The target is the Inhibitor I9 domain of the subtilisin-like protease SBT2.2 from Arabidopsis thaliana. The site comprises two helical stretches and the loop between them, where numerous arginines lie among hydrophobic and acidic side chains. The binder is a 121-residue nanobody (VHH). All structures and changes in binding are computational predictions, not laboratory measurements.

Target sequence: VYIVTLRQASSLHLFQQEAEEVKRVRDQSKHGDTSKFTRPKLQPRNISRSRYWRSRRSAIAQAHDSLLRNALKGEKYIKLYSFHYLINGFAVFVSSQQAETLSRRREVANIVLDFSVRTA

Starting design: QVQLVETGGGLVQPGGSLRLSCTASGFTVGFYFMNWVRQAPGKGLEWLSSIMPFSDDTTYADSVKGRFTISRDNAKNTLYLQMNSLQPDDTAVYFCARAVLYNDELYFSYWGQGTQVTVSS

Numbering is sequential along each chain and follows no antibody scheme. Residues belong to the binder unless identified as the target's. Each mutant is made from, and compared with, the best design so far, termed the working design.

## Mutant 1: F33W, P53A, S109T

The F33W/P53A/S109T mutant is predicted to bind more strongly than the starting design and becomes the working design. W33 in CDR1 still rests on target I47 and Y52, and A53 in CDR2 on target Y52. In CDR3, T109 keeps the hydrogen bond to target E21 and also reaches target V25, plausibly through its extra methyl group. The three contributions cannot be separated here.

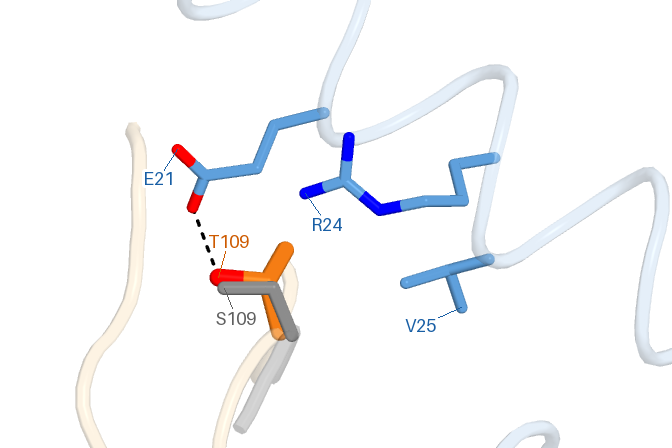
S109T beside target E21, R24 and V25, with the old side chain gray, the new one orange and target residues blue. Dashes in these pictures mark polar contacts in a single prediction; the text goes by what most predictions agree on, which may be fewer bonds.

## Mutant 2: R98H, L101M, Y110L

Following R98H, L101M and Y110L in CDR3, the binder is expected to bind about as strongly as before, and the working design is unchanged. H98 loses the salt bridge to target E21, and L110 also leaves that glutamate. M101 keeps target Y52 and W53 but loses target R49. A new hydrogen bond from Y32 to target E21 may compensate in part.

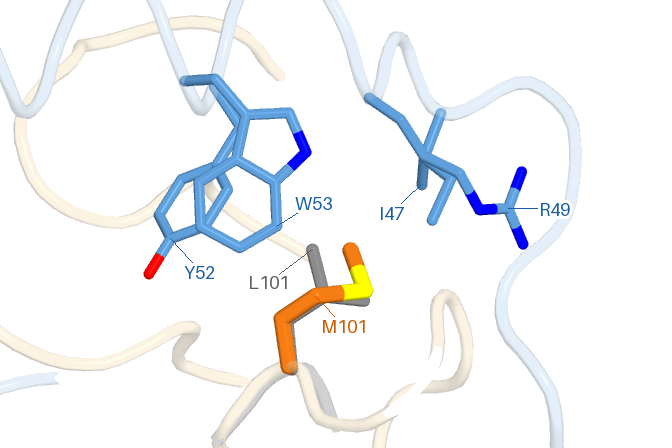
L101M with target I47, R49, Y52 and W53.

## Mutant 3: T109H, Y110R

T109H and Y110R render the binder far less potent in predicted binding and are discarded. H109 preserves the contacts with target E21 and V25. R110 turns packing against target E21 into a salt bridge but brings positive charge near target R24. Repulsion or the bulk of histidine could outweigh the new ion pair.

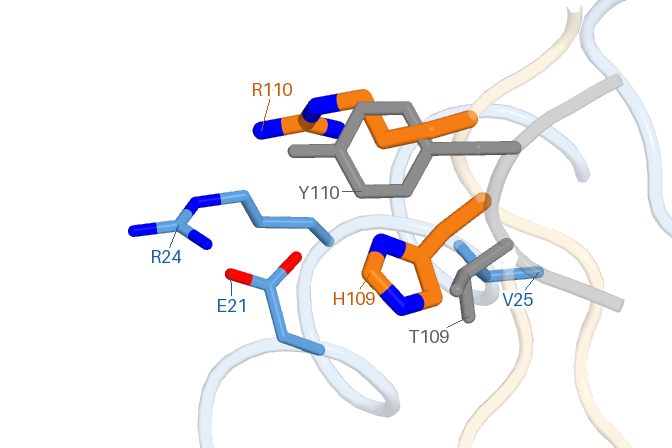
T109H and Y110R with target E21, R24 and V25.

## Mutant 4: F31T

The F31T mutant is computed to bind slightly more strongly and becomes the working design. Neither side chain at this CDR1 position touches the target consistently, and elsewhere E105 and Y107 lose contact with target K41. The contacts do not explain the small gain.

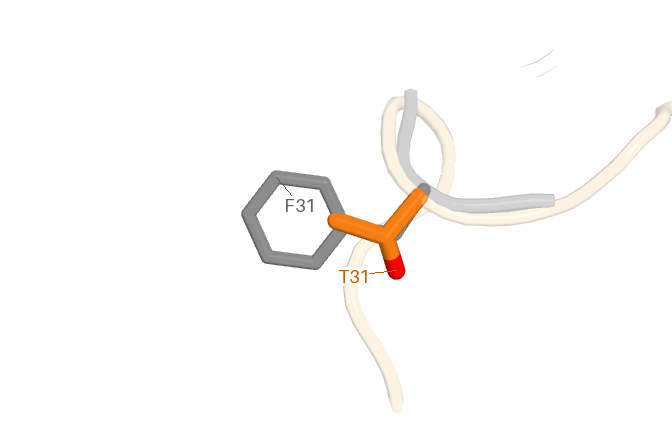
F31T, with no target residue near enough to be drawn.

## Mutant 5: F54E, Y102V

Following F54E and Y102V, predicted binding is far weaker, and neither is kept. In CDR2, E54 gains a salt bridge to target R56 but gives up the phenylalanine's contact with target Y52. In CDR3, Y102 covers target F15, A19 and V22, whereas valine only grazes the last. The binder shifts position, suggesting that one ion pair cannot substitute for two aromatic surfaces.

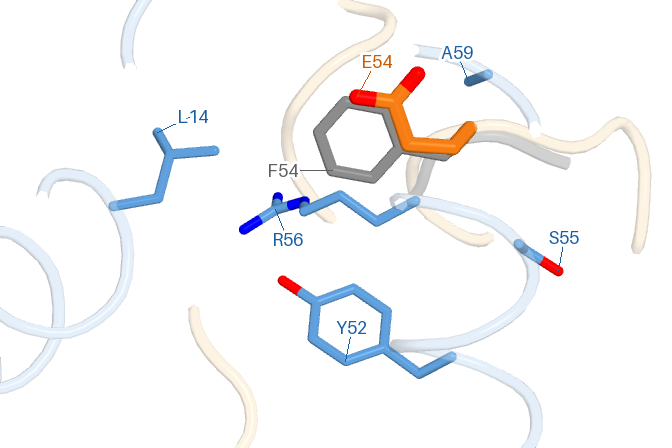
F54E with target L14, Y52, S55, R56 and A59.

## Mutant 6: W33I

W33I renders the modelled binder far less potent at binding and is discarded. Tryptophan spans target I47 and Y52, while isoleucine reaches only the tyrosine. Framework L45 and W47 also lose target L42 and R45, respectively. This single replacement suggests that position 33 needs a broad ring, with hydrophobicity alone being insufficient.

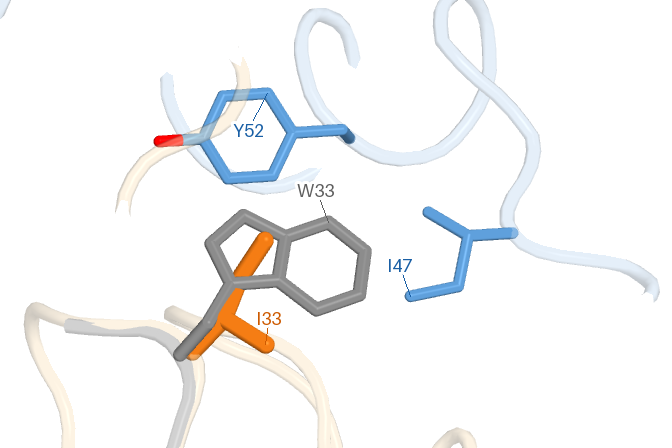
W33I with target I47 and Y52.

## Mutant 7: D57R, Y102F

The D57R/Y102F mutant is predicted to bind about as strongly as the working design, which stays in place. F102 retains target F15, A19 and V22, so the hydroxyl appears unnecessary for that packing. In CDR2, R57 still lies against target R51, but like charges replace a salt bridge. New contacts from V100 to target E21 and L101 to target I47 may offset any penalty.

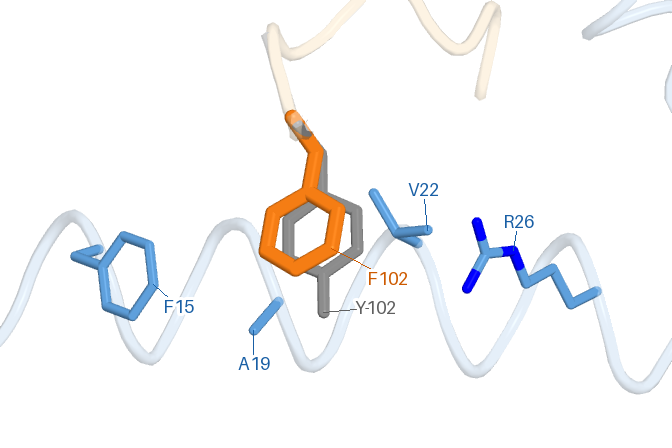
Y102F with target F15, A19, V22 and R26.

## Mutant 8: M52G, D57R, Y107E

Following M52G, D57R and Y107E, the binder is expected to bind more weakly, and the set is dropped. Glycine removes the CDR2 methionine's packing against target R51 and Y52, while R57 again faces the positive charge of target R51. In CDR3, E107 trades tyrosine's packing and hydrogen bond with target R26 for salt bridges to target R26 and R39, apparently without making up the losses.

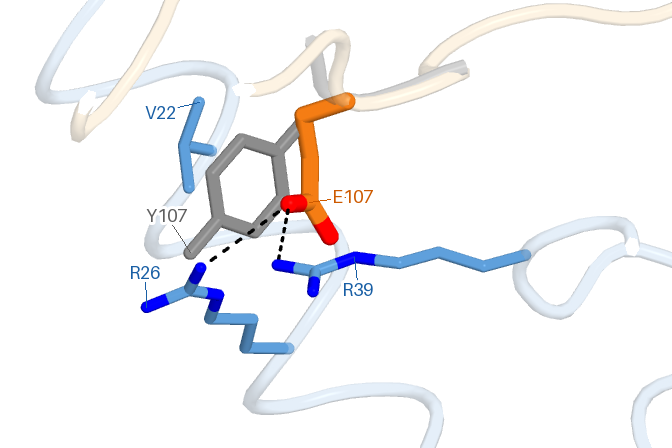
Y107E with target V22, R26 and R39.

## Mutant 9: M52G, E105A

M52G with E105A lowers predicted binding potency, and neither is retained. G52 again leaves target R51 and Y52, A105 loses the glutamate's contact with target Q43, and the binder moves on the site. Two weaker mutants now share M52G, which points to a need for a side chain there, although neither isolates it.

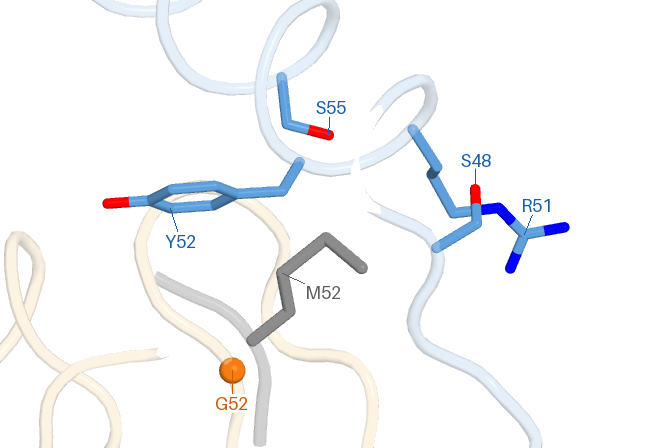
M52G with target S48, R51, Y52 and S55.

## Mutant 10: L101K, D104Q

The L101K/D104Q mutant is computed to bind far less strongly than the working design and is discarded. L101 lies against target R49 and Y52, and D104 forms a salt bridge with that arginine. Their replacements make only glancing contacts. Adding a positive charge while removing a negative one probably suits this basic patch poorly.

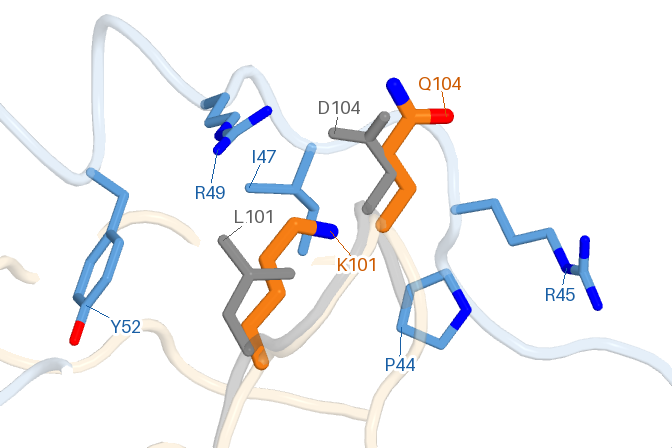
L101K and D104Q with target P44, R45, I47, R49 and Y52.

## Mutant 11: M52I

Following M52I, modelled binding is far weaker, so methionine stays. Isoleucine loses target Y52 and only brushes target R51, and nearby F54 also loses target Y52. Both side chains are hydrophobic and similar in size, so the likely cause is shape: the β-branched isoleucine lacks methionine's reach and flexibility.

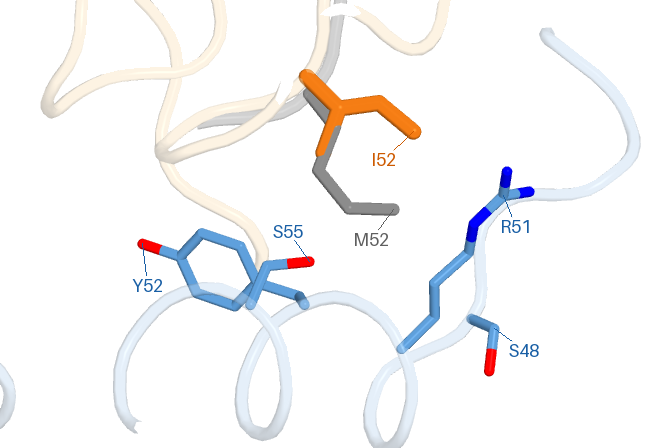
M52I with target S48, R51, Y52 and S55.

## Mutant 12: L101E, Y102W, L106Y

L101E, Y102W and L106Y render the binder far less potent in predicted binding and are dropped. E101 forms a salt bridge with target R49 but loses target Y52, while W102 keeps the tyrosine's partners. Y106 retains target P44 and exchanges target I47 for target T38 and Q43. The binder is displaced, perhaps through lost hydrophobic packing or added bulk in CDR3.

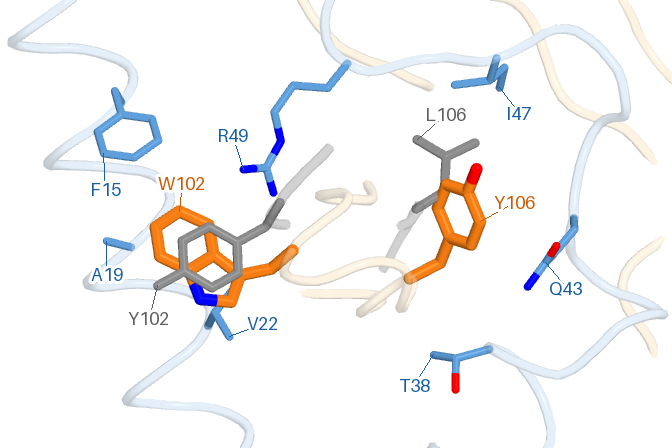
Y102W and L106Y with target F15, A19, V22, T38, Q43 and I47.

## Mutant 13: M52W, D104W

The M52W/D104W mutant is expected to bind about as strongly as the working design and is not adopted. W52 keeps target R51 and Y52 and adds target I47, consistent with a need for reach at this position. W104 gives up the salt bridge to target R49 but lies against target I47, R49, Y52 and W53. Broader packing may balance the lost ion pair.

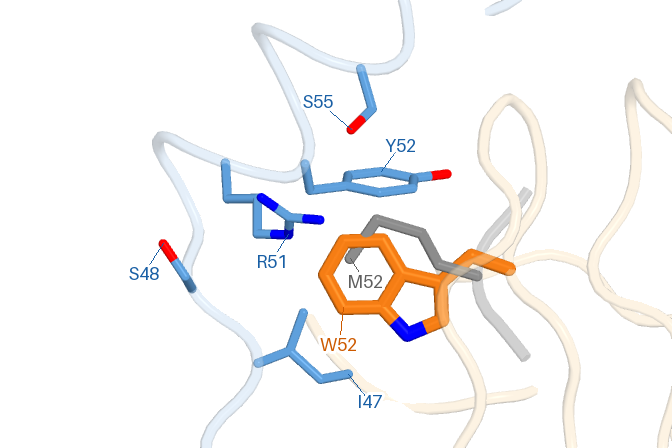
M52W with target I47, R51 and Y52.

## Mutant 14: T31F, W33F

Following T31F and W33F, which restore two starting residues, predicted binding is weaker, so T31 and W33 remain. F31 touches target Q8, and F33 has the same partners as tryptophan, but W47 and T59 lose target R45. Because position 31 alone has only a slight effect in mutant 4, the smaller ring at 33 probably contributes to the decline.

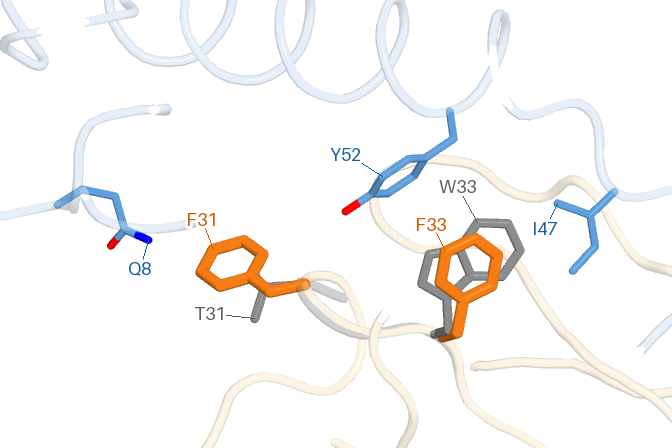
W33F and T31F with target Q8, I47 and Y52.

## Mutant 15: G30Y, F108Y

G30Y and F108Y render the binder slightly more potent in computed binding, and both enter the working design. Y30 in CDR1 just grazes target A59, where glycine has no stable contact. Y108 in CDR3 loses target P44 but stays against target L42 and forms a hydrogen bond to its backbone. That bond is a plausible source of the gain, though neither replacement is tested alone.

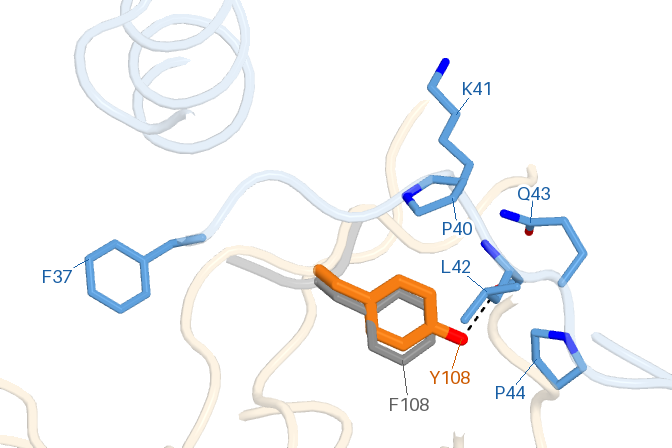
F108Y with target F37, P40, K41, L42, Q43 and P44.

## Mutant 16: S55T, L101W

The S55T/L101W mutant is predicted to bind about as strongly as the working design and is not carried forward. In CDR2, T55 remains as marginal to the interface as serine. W101 keeps target I47, R49 and Y52 and adds target W53. Position 101 seems to accept a larger hydrophobic group without clear benefit.

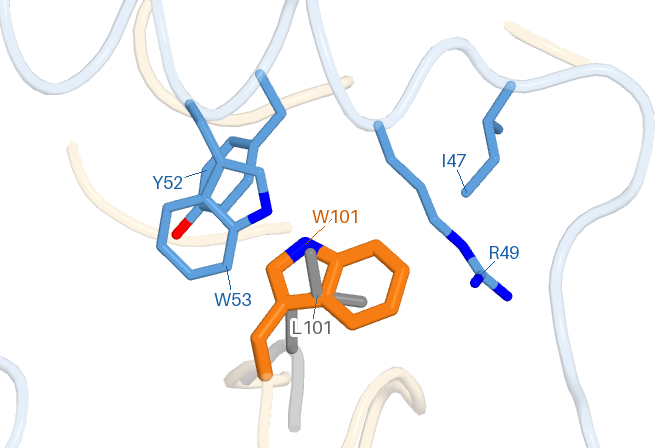
L101W with target I47, R49, Y52 and W53.

## Mutant 17: S55Y

Following S55Y, the binder is expected to bind far more weakly, and serine is retained. Binder S55 scarcely meets target S55, whereas tyrosine forms hydrogen bonds to target R51 and S55. However, the binder shifts, W33 loses target Y52, and framework V37 and L45 lose target L42. Accommodating the large ring apparently costs more across the interface than it gains locally.

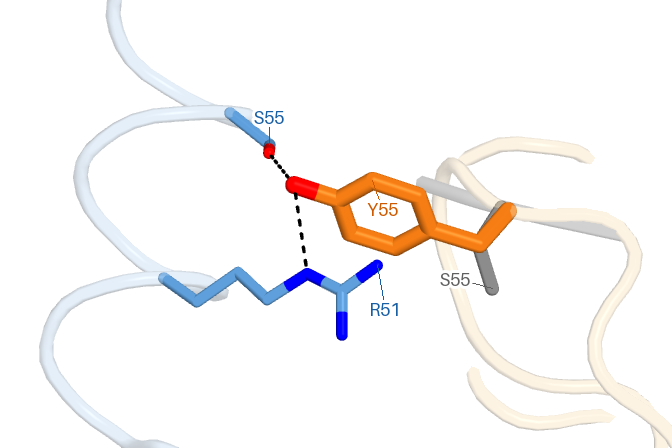
S55Y with target R51 and S55, the previous binder superimposed on the new pose.

## Mutant 18: D57Y, Y102M

D57Y and Y102M reduce predicted binding potency and are discarded. Y57 rests against target R51 without the salt bridge, and M102 keeps target V22 but loses target A19. Since mutant 7 tolerates loss of the same salt bridge while keeping a ring at 102, the missing ring may matter more, although the replacements are not separated.

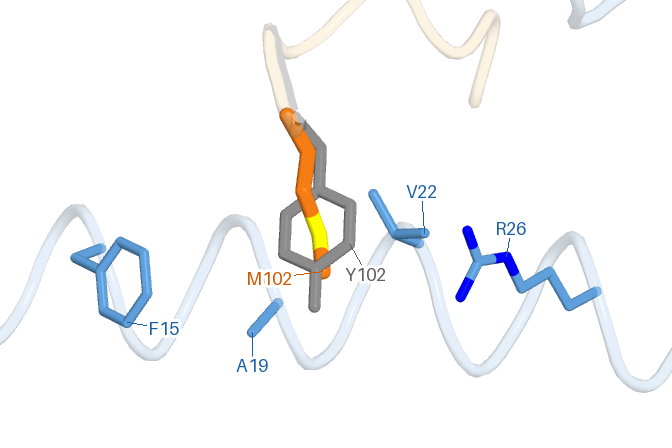
Y102M with target F15, A19, V22 and R26.

## Final design

The best design is mutant 15, which carries G30Y, F31T, F33W, P53A, F108Y and S109T. It is predicted to bind far more strongly than the starting design, with moderate confidence in the modelled interface.

Final sequence: QVQLVETGGGLVQPGGSLRLSCTASGFTVYTYWMNWVRQAPGKGLEWLSSIMAFSDDTTYADSVKGRFTISRDNAKNTLYLQMNSLQPDDTAVYFCARAVLYNDELYYTYWGQGTQVTVSS

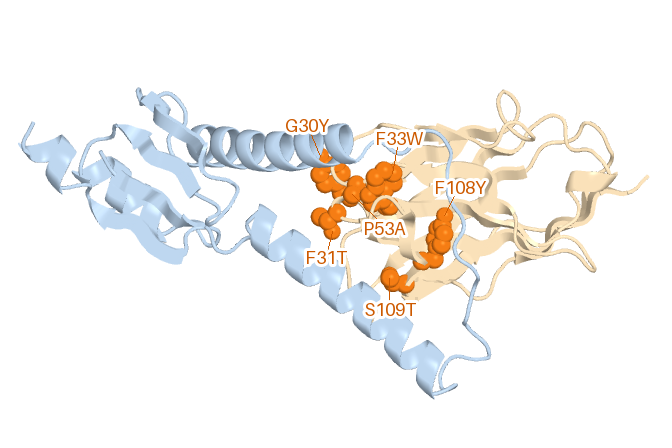
The final complex, with the target pale blue, the binder pale orange and side chains that differ from the start as orange spheres.

## What the predictions favor

The predictions favor hydrophobic packing around target Y52, supplied by W33, M52, A53, F54 and L101. Position 33 does best with tryptophan, and position 52 appears to need reach, as methionine or tryptophan provides. Combined replacements suggest keeping a ring at 54 and a large, uncharged hydrophobic side chain at 101.

Along the helix bearing target E21 and V22, the favored design presents rings at 102 and 107 and a small hydrogen-bonding threonine at 109. The loop around target L42 and P44 is held by framework V37, L45 and W47, together with L106 and Y108. At the charged positions, D57, D62 and D104 pair with target R51, R45 and R49, and R98 with target E21, although several mutants lose salt bridges with little predicted cost.

The predictions disfavor isoleucine at 33 or 52 and tyrosine in place of the small serine at binder position 55. Less directly, they argue against glycine at 52, either charge at 101, non-aromatic residues at 102, and H109 combined with R110. Despite the target's many arginines, every mutant that trades a hydrophobic or aromatic side chain for glutamate is predicted to bind more weakly. The favored replacements leave the binder's position on the site and its central packing largely intact.